Mutations in a minibinder against a Mucor ribosomal protein/NADH dehydrogenase domain-containing protein

Target sequence: MSALKSQLKGLKELRLQFCQTSPSSSGLRDFVAKNYISIKQANPELPILVREASGIEARAFARFDKGVERKVILQNASAQEIENTLAQLTKSA

Starting binder: SSPPVRELEELLRRAPPRIREAVEKVLRKAGPITREVIAQDVLMAMGRKSEAELRRLARVLESTMRDQGLEPGPALDFAAWLRRKMRQ

Predicted structure:
Amino acid sequence: MSALKSQLKGLKELRLQFCQTSPSSSGLRDFVAKNYISIKQANPELPILVREASGIEARAFARFDKGVERKVILQNASAQEIENTLAQLTKSA
Amino acid sequence: SSPPVRELEELLRRAPPRIREAVEKVLRKAGPITREVIAQDVLMAMGRKSEAELRRLARVLESTMRDQGLEPGPALDFAAWLRRKMRQ
Repeated sequence: MSALKSQLKGLKELRLQFCQTSPSSSGLRDFVAKNYISIKQANPELPILVREASGIEARAFARFDKGVERKVILQNASAQEIENTLAQLTKSA
Repeated sequence: SSPPVRELEELLRRAPPRIREAVEKVLRKAGPITREVIAQDVLMAMGRKSEAELRRLARVLESTMRDQGLEPGPALDFAAWLRRKMRQ
């Protein structure tokens, strides 16, 4: 079961950015398409900002209290790698 | 288009023209996943009658408009209009 479908304590914002067509973003595109509703239902007050832009690398940012922000690159990641990586990215210390 | 996107488009037909045109422009410029996400956010906020979710939707929509090179002011107007619809 994905930690992302539980309440993500301490997380203030999640940003997900990827290319709408490139194969290198396909994992993140598929992840968002399949999981967005479930994550939002578990975290209704969490702003989740999705951005599609031509040619950008797949990436995610998690923002926490006191302006702390973490970033990961998700280029060429599988859906499973994305799930695991985002679970770690969104985990508060 | 998906059912959530079609529902949002129907809702927008009832919006004041300035708001409708601004949001439709965002949707046309958005990629398909972003379009779906925006529609789902609107419908969830309206279905839950949640002012907190409407405020967060406004911030998300402002950010999307800025990323697209559009004026972000209509995002707040749209959220205010949705809030009034939600109370009817």

All structures and effects came from computational assessment of the interface, not from experiment.

1. Once p.Ala52Gly was introduced, the predicted interaction between binder and target strengthened. Neither alanine nor glycine at this helix 4 position kept a lasting contact with the target, so the contacts did not explain the gain. This candidate became the incumbent.

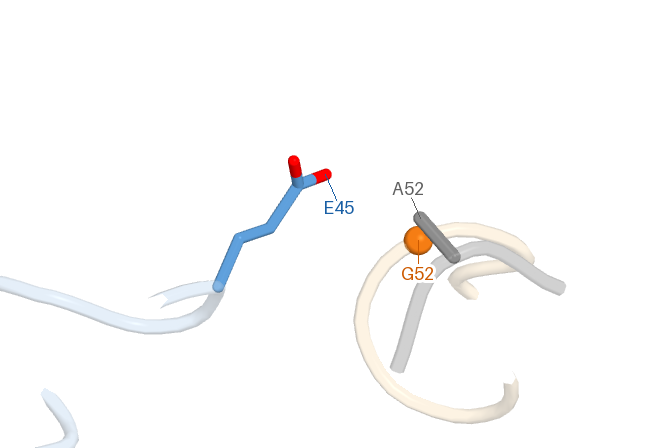
The p.Ala52Gly site with target Glu45, showing the old side chain in gray, the new in orange and target residues in blue. These views use one predicted model apiece and draw its polar contacts as dashes; the text counts only contacts that most of the models share.

2. p.Val37Ile/p.Val60Ile on the target: probable impairment. Ile37 in helix 3 met target Tyr36 and Val50 as valine had, while Ile60 in helix 4 kept target Leu49 but lost Pro47. Binder Arg56 lost its hydrogen bond to the target Glu45 backbone and lay near positively charged Lys40. The extra bulk may have disturbed the fit, though neither mutation was tested alone. Both were dropped.

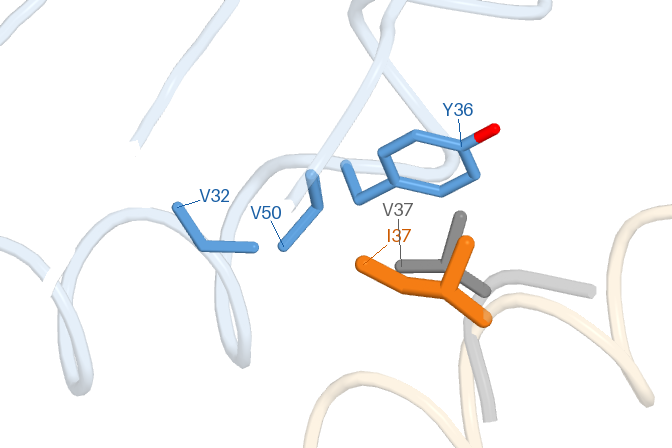
The p.Val37Ile site with target Val32, Tyr36 and Val50.

3. p.Met44Glu: a better binder, by prediction. Methionine in helix 3 had touched only target Lys40; glutamate also reached Ile37 and hydrogen-bonded to Gln41. Binder Glu53 gained a salt bridge to target Lys40, and binder Arg56 traded its bond to the Glu45 backbone for one to Tyr36. A long acidic side chain appeared to suit this lysine and glutamine patch. The candidate became the incumbent.

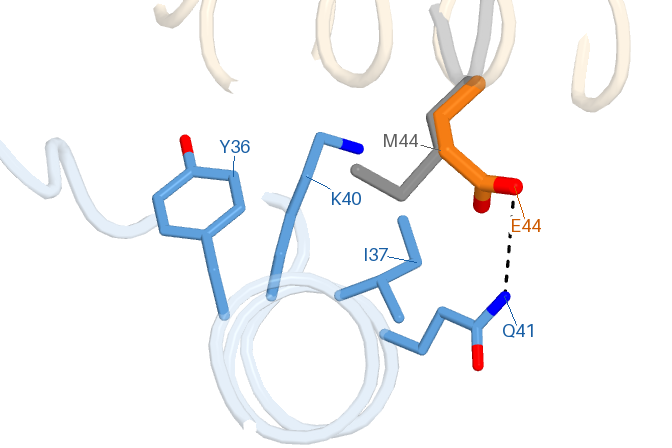
The p.Met44Glu site with target Tyr36, Ile37, Lys40 and Gln41.

4. With p.Glu44Val/p.Ser63Gly, the modelled interaction weakened sharply. Val44 lost glutamate's contacts with target Ile37, Lys40 and Gln41, and Gly63 in helix 4 gave up serine's contact with target Leu49. Both replacements were probably too short to reach, but their effects could not be separated. The incumbent stood.

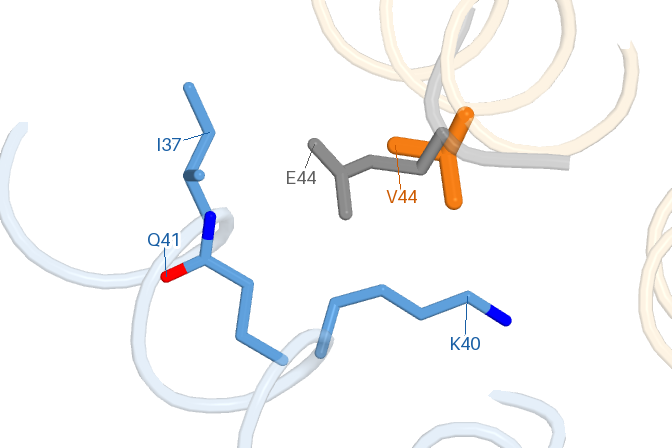
The p.Glu44Val site with target Ile37, Lys40 and Gln41.

5. p.Ile33Gly on the target: probable severe impairment. Isoleucine in helix 3 had nestled against target Phe18, Arg29 and Val32, with a backbone hydrogen bond to Glu52. Glycine only grazed target Ala33, and the binder shifted, also losing the backbone bond from its Thr34 to Glu52. Ile33 seemed to be a hydrophobic anchor, and it was retained.

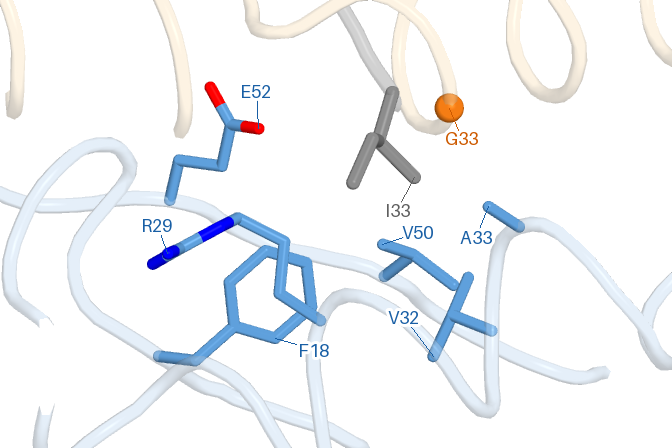
The p.Ile33Gly site with target Phe18, Arg29, Val32 and Glu52.

6. p.Glu44Leu: an expected loss of binding. Like the original methionine, leucine touched only target Lys40, giving up Ile37 and the hydrogen bond to Gln41. The salt bridge from binder Glu53 to Lys40 also disappeared. Hydrophobic bulk apparently could not replace the carboxylate, and Glu44 stayed.

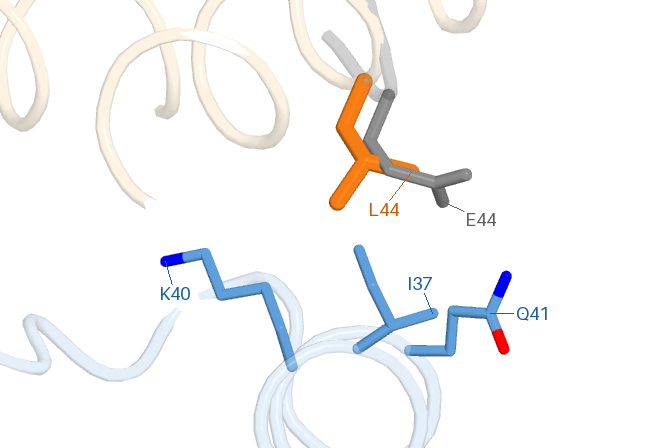
The p.Glu44Leu site with target Ile37, Lys40 and Gln41.

7. Once p.Glu53Leu was introduced, the computed interaction weakened greatly. Leucine kept this helix 4 position against target Pro44 but could not form glutamate's salt bridge to Lys40. Binder Asp41 and Glu44 paired with that lysine instead, evidently without compensating, and binder Arg56 lost its hydrogen bond to target Tyr36. The mutation was discarded.

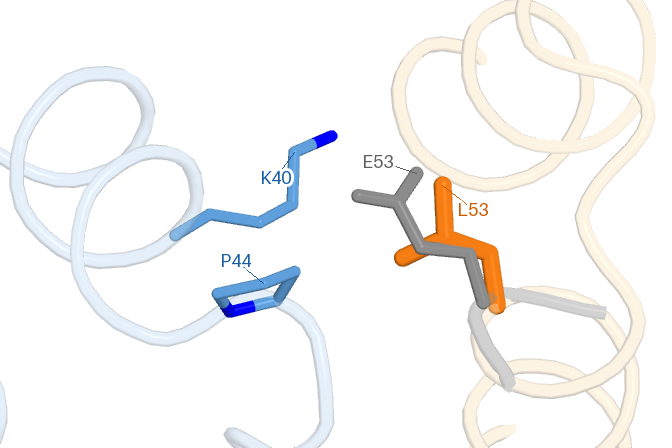
The p.Glu53Leu site with target Lys40 and Pro44.

8. p.Ile33Val on the target: probable major impairment. Valine still touched target Phe18 and Val32, but lost Arg29 and the backbone hydrogen bond to Glu52. With only a methyl group removed, the result suggested that this site needed isoleucine's full reach as well as its hydrophobicity. The incumbent remained.

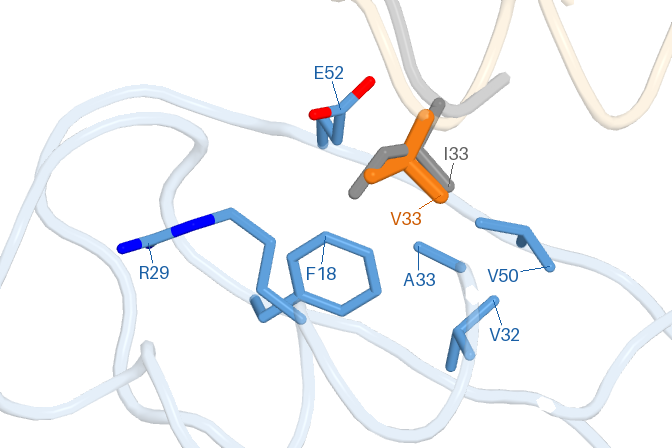
The p.Ile33Val site with target Phe18, Arg29, Val32 and Glu52.

9. p.Glu53Tyr: a much worse binder in the model. Tyrosine lay against target Pro44, but the salt bridge from position 53 to Lys40 was gone, as was the bond from binder Arg56 to target Tyr36. Binder Asp41 again paired with the lysine. An aromatic ring seemed no better a substitute for the charge than leucine, and it was not kept.

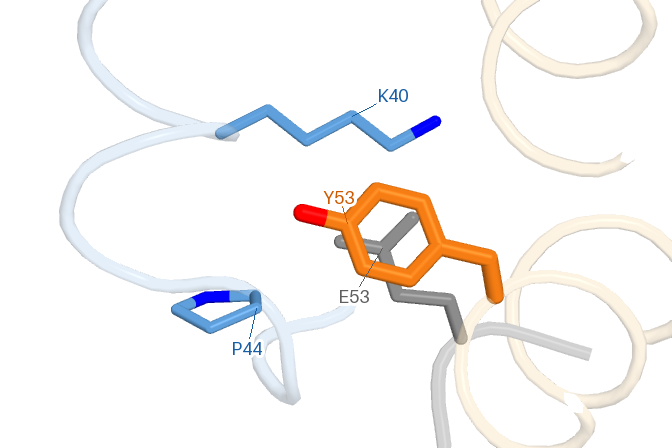
The p.Glu53Tyr site with target Lys40 and Pro44.

10. After p.Glu53Asp, the predicted interaction weakened steeply. Aspartate kept the charge but made no salt bridge to target Lys40 and scarcely brushed Pro44. Binder Asp41 and Glu44 lost contact with Lys40, and Arg56 again released target Tyr36. In this background, the acid apparently needed glutamate's length. The incumbent held.

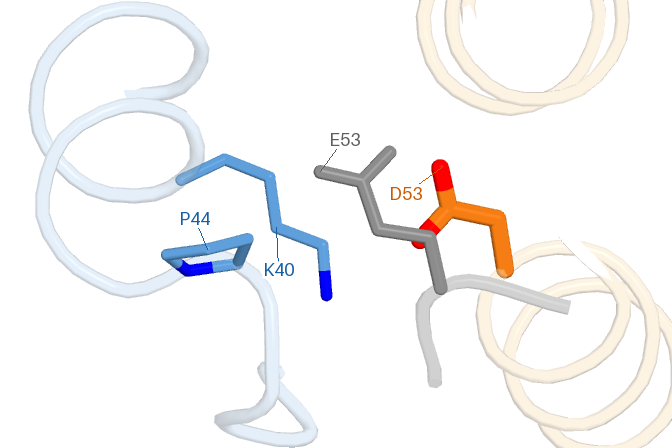
The p.Glu53Asp site with target Lys40 and Pro44.

11. p.Asp41Asn on the target: probable impairment. The amide in helix 3 preserved the hydrogen bond to target Tyr36 and the contact with Lys40, but no longer rested against the tyrosine. Binder Val37 also lost target Val50. Removing negative charge beside Lys40 may have been the cost, and Asp41 was kept.

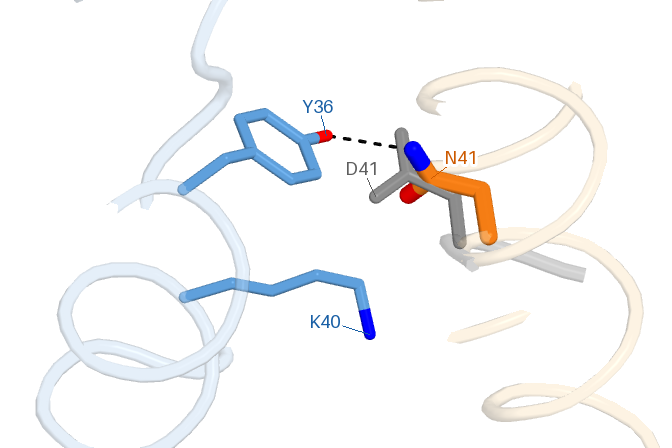
The p.Asp41Asn site with target Tyr36 and Lys40.

12. p.Glu53Thr/p.Arg56Met: a far better binder, by prediction. Thr53 kept target Pro44 but gave up the Lys40 salt bridge. Met56 in helix 4 retained arginine's contacts with target Lys40, Glu45 and Pro47, while shedding hydrogen bonds to Tyr36 and the Leu46 backbone, along with a positive charge near Lys40. Binder Glu44 reached target Pro44, and binder Arg48 bonded to the Gln41 backbone. Perhaps Glu53 had been needed to offset repulsion between Arg56 and the lysine, and became dispensable without it. Neither mutation was tested alone, so the credit belonged to the pair, which entered the incumbent.

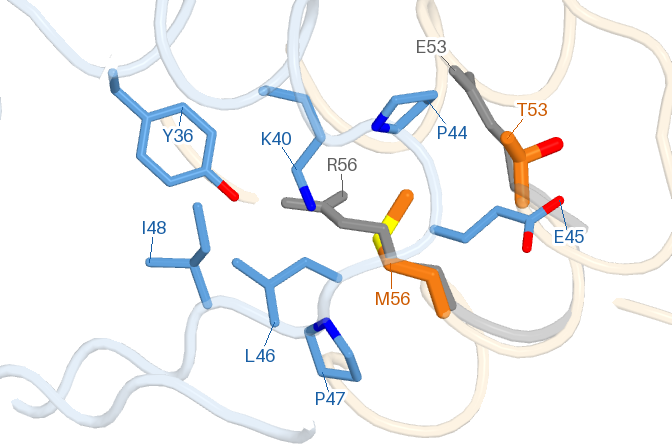
The p.Glu53Thr/p.Arg56Met sites with target Tyr36, Lys40, Pro44, Glu45, Leu46 and Pro47.

13. Once p.Arg59Tyr was introduced, the modelled interaction persisted about unaltered. Arginine in helix 4 had formed a salt bridge with target Glu13 and touched Pro47 and Leu49. Tyrosine hydrogen-bonded to Glu13 and kept Pro47, apparently an even exchange. It was not carried forward.

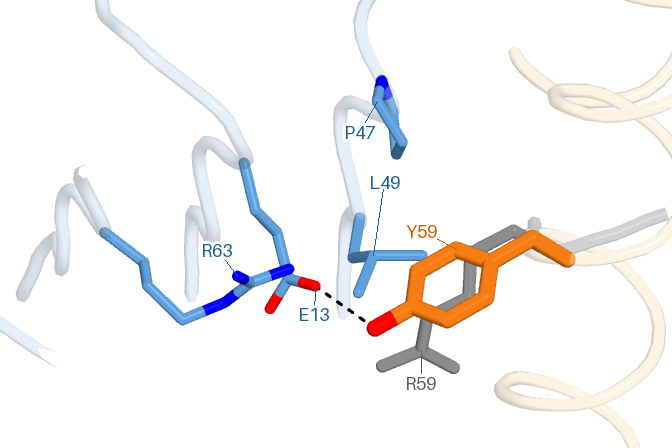
The p.Arg59Tyr site with target Glu13, Pro47, Leu49 and Arg63.

14. p.Arg59Gln/p.Asp67Glu on the target: probable wash. Gln59 kept only target Pro47, losing Leu49 and the Glu13 salt bridge. Glu67 in helix 4 added a salt bridge to target Arg51, which aspartate had merely touched in the incumbent. The changes may have cancelled, or both may have mattered little. Neither was adopted.

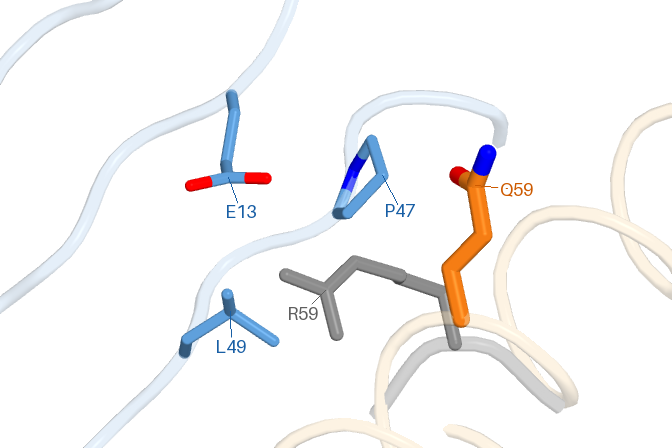
The p.Arg59Gln site with target Glu13, Pro47 and Leu49.

15. p.Ser63Phe: no appreciable change in expected binding. Serine had touched target Leu49, and phenylalanine extended to Arg15 and Arg51 as well. The target's strands apparently had room for a ring, but the added contact brought no evident benefit. Ser63 stayed.

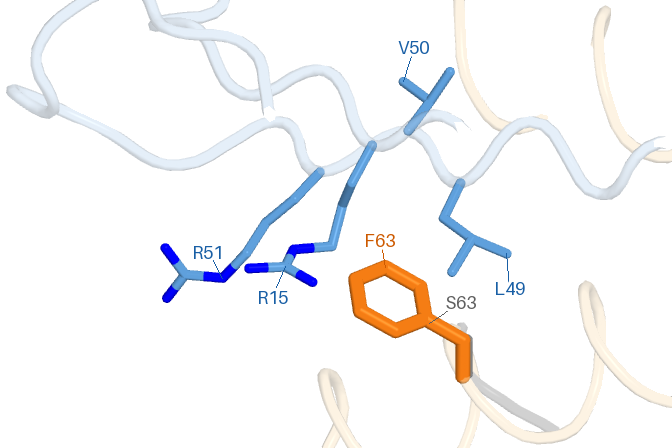
The p.Ser63Phe site with target Arg15, Leu49, Val50 and Arg51.

16. With p.Thr53Val, the computed interaction remained much the same. Both similarly shaped side chains sat against target Pro44, suggesting that threonine's hydroxyl contributed little. The incumbent was unchanged.

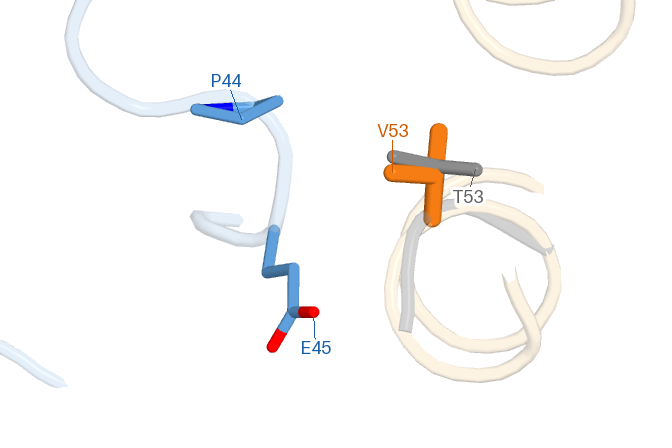
The p.Thr53Val site with target Pro44 and Glu45.

17. p.Arg48Tyr on the target: probably no net effect. Tyrosine in helix 3 kept arginine's contact with target Pro44 but lost its hydrogen bond to the Gln41 backbone. Binder Ser50 gained a bond to target Glu45, while binder Val60 lost Pro47. These changes may have balanced, and Arg48 was retained.

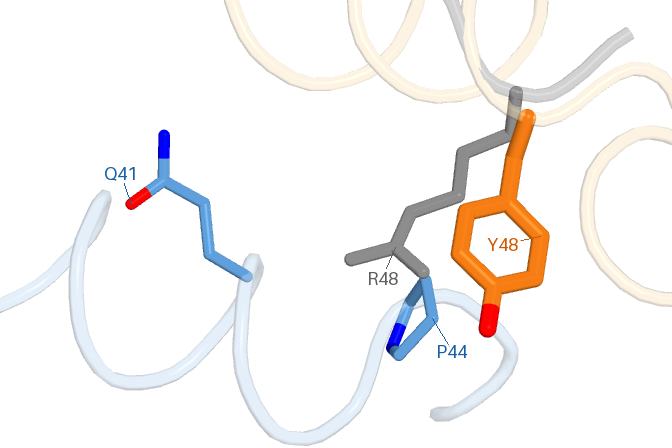
The p.Arg48Tyr site with target Gln41 and Pro44.

The best design overall was candidate 12, carrying p.Met44Glu/p.Ala52Gly/p.Glu53Thr/p.Arg56Met. Its interface was modelled with confidence, and it was predicted to bind far better than the starting design.

Final binder: SSPPVRELEELLRRAPPRIREAVEKVLRKAGPITREVIAQDVLEAMGRKSEGTLRMLARVLESTMRDQGLEPGPALDFAAWLRRKMRQ

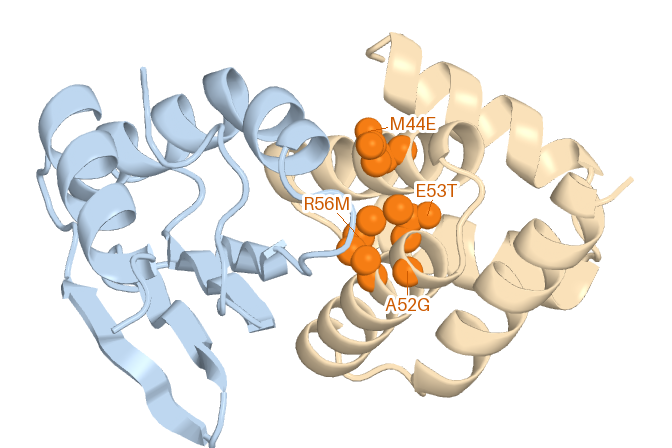
The final complex, with the target in pale blue, the binder in pale orange and side chains that differ from the start as orange spheres.

The predictions favored an interface carried by binder helices 3 and 4. Position 33 needed isoleucine against target Phe18, Arg29 and Val32, beside the hydrogen bonds from binder Ile33 and Thr34 to target Glu52. Near target Tyr36 and Lys40, acids were preferred: aspartate at binder position 41 and glutamate at 44. Along the target's Pro44 to Pro47 loop, the predictions favored Met56 together with a small branched residue, threonine or valine, at 53. Gly52 was favored for reasons the contacts left open. Binder positions 48, 59, 63 and 67 tolerated the replacements tried, without gain.

The changes to avoid, by the same predictions, were shortening Ile33, removing the charge at 41 or 44, enlarging Val37 and Val60 together, and replacing Glu53 while Arg56 remained near the target's Lys40.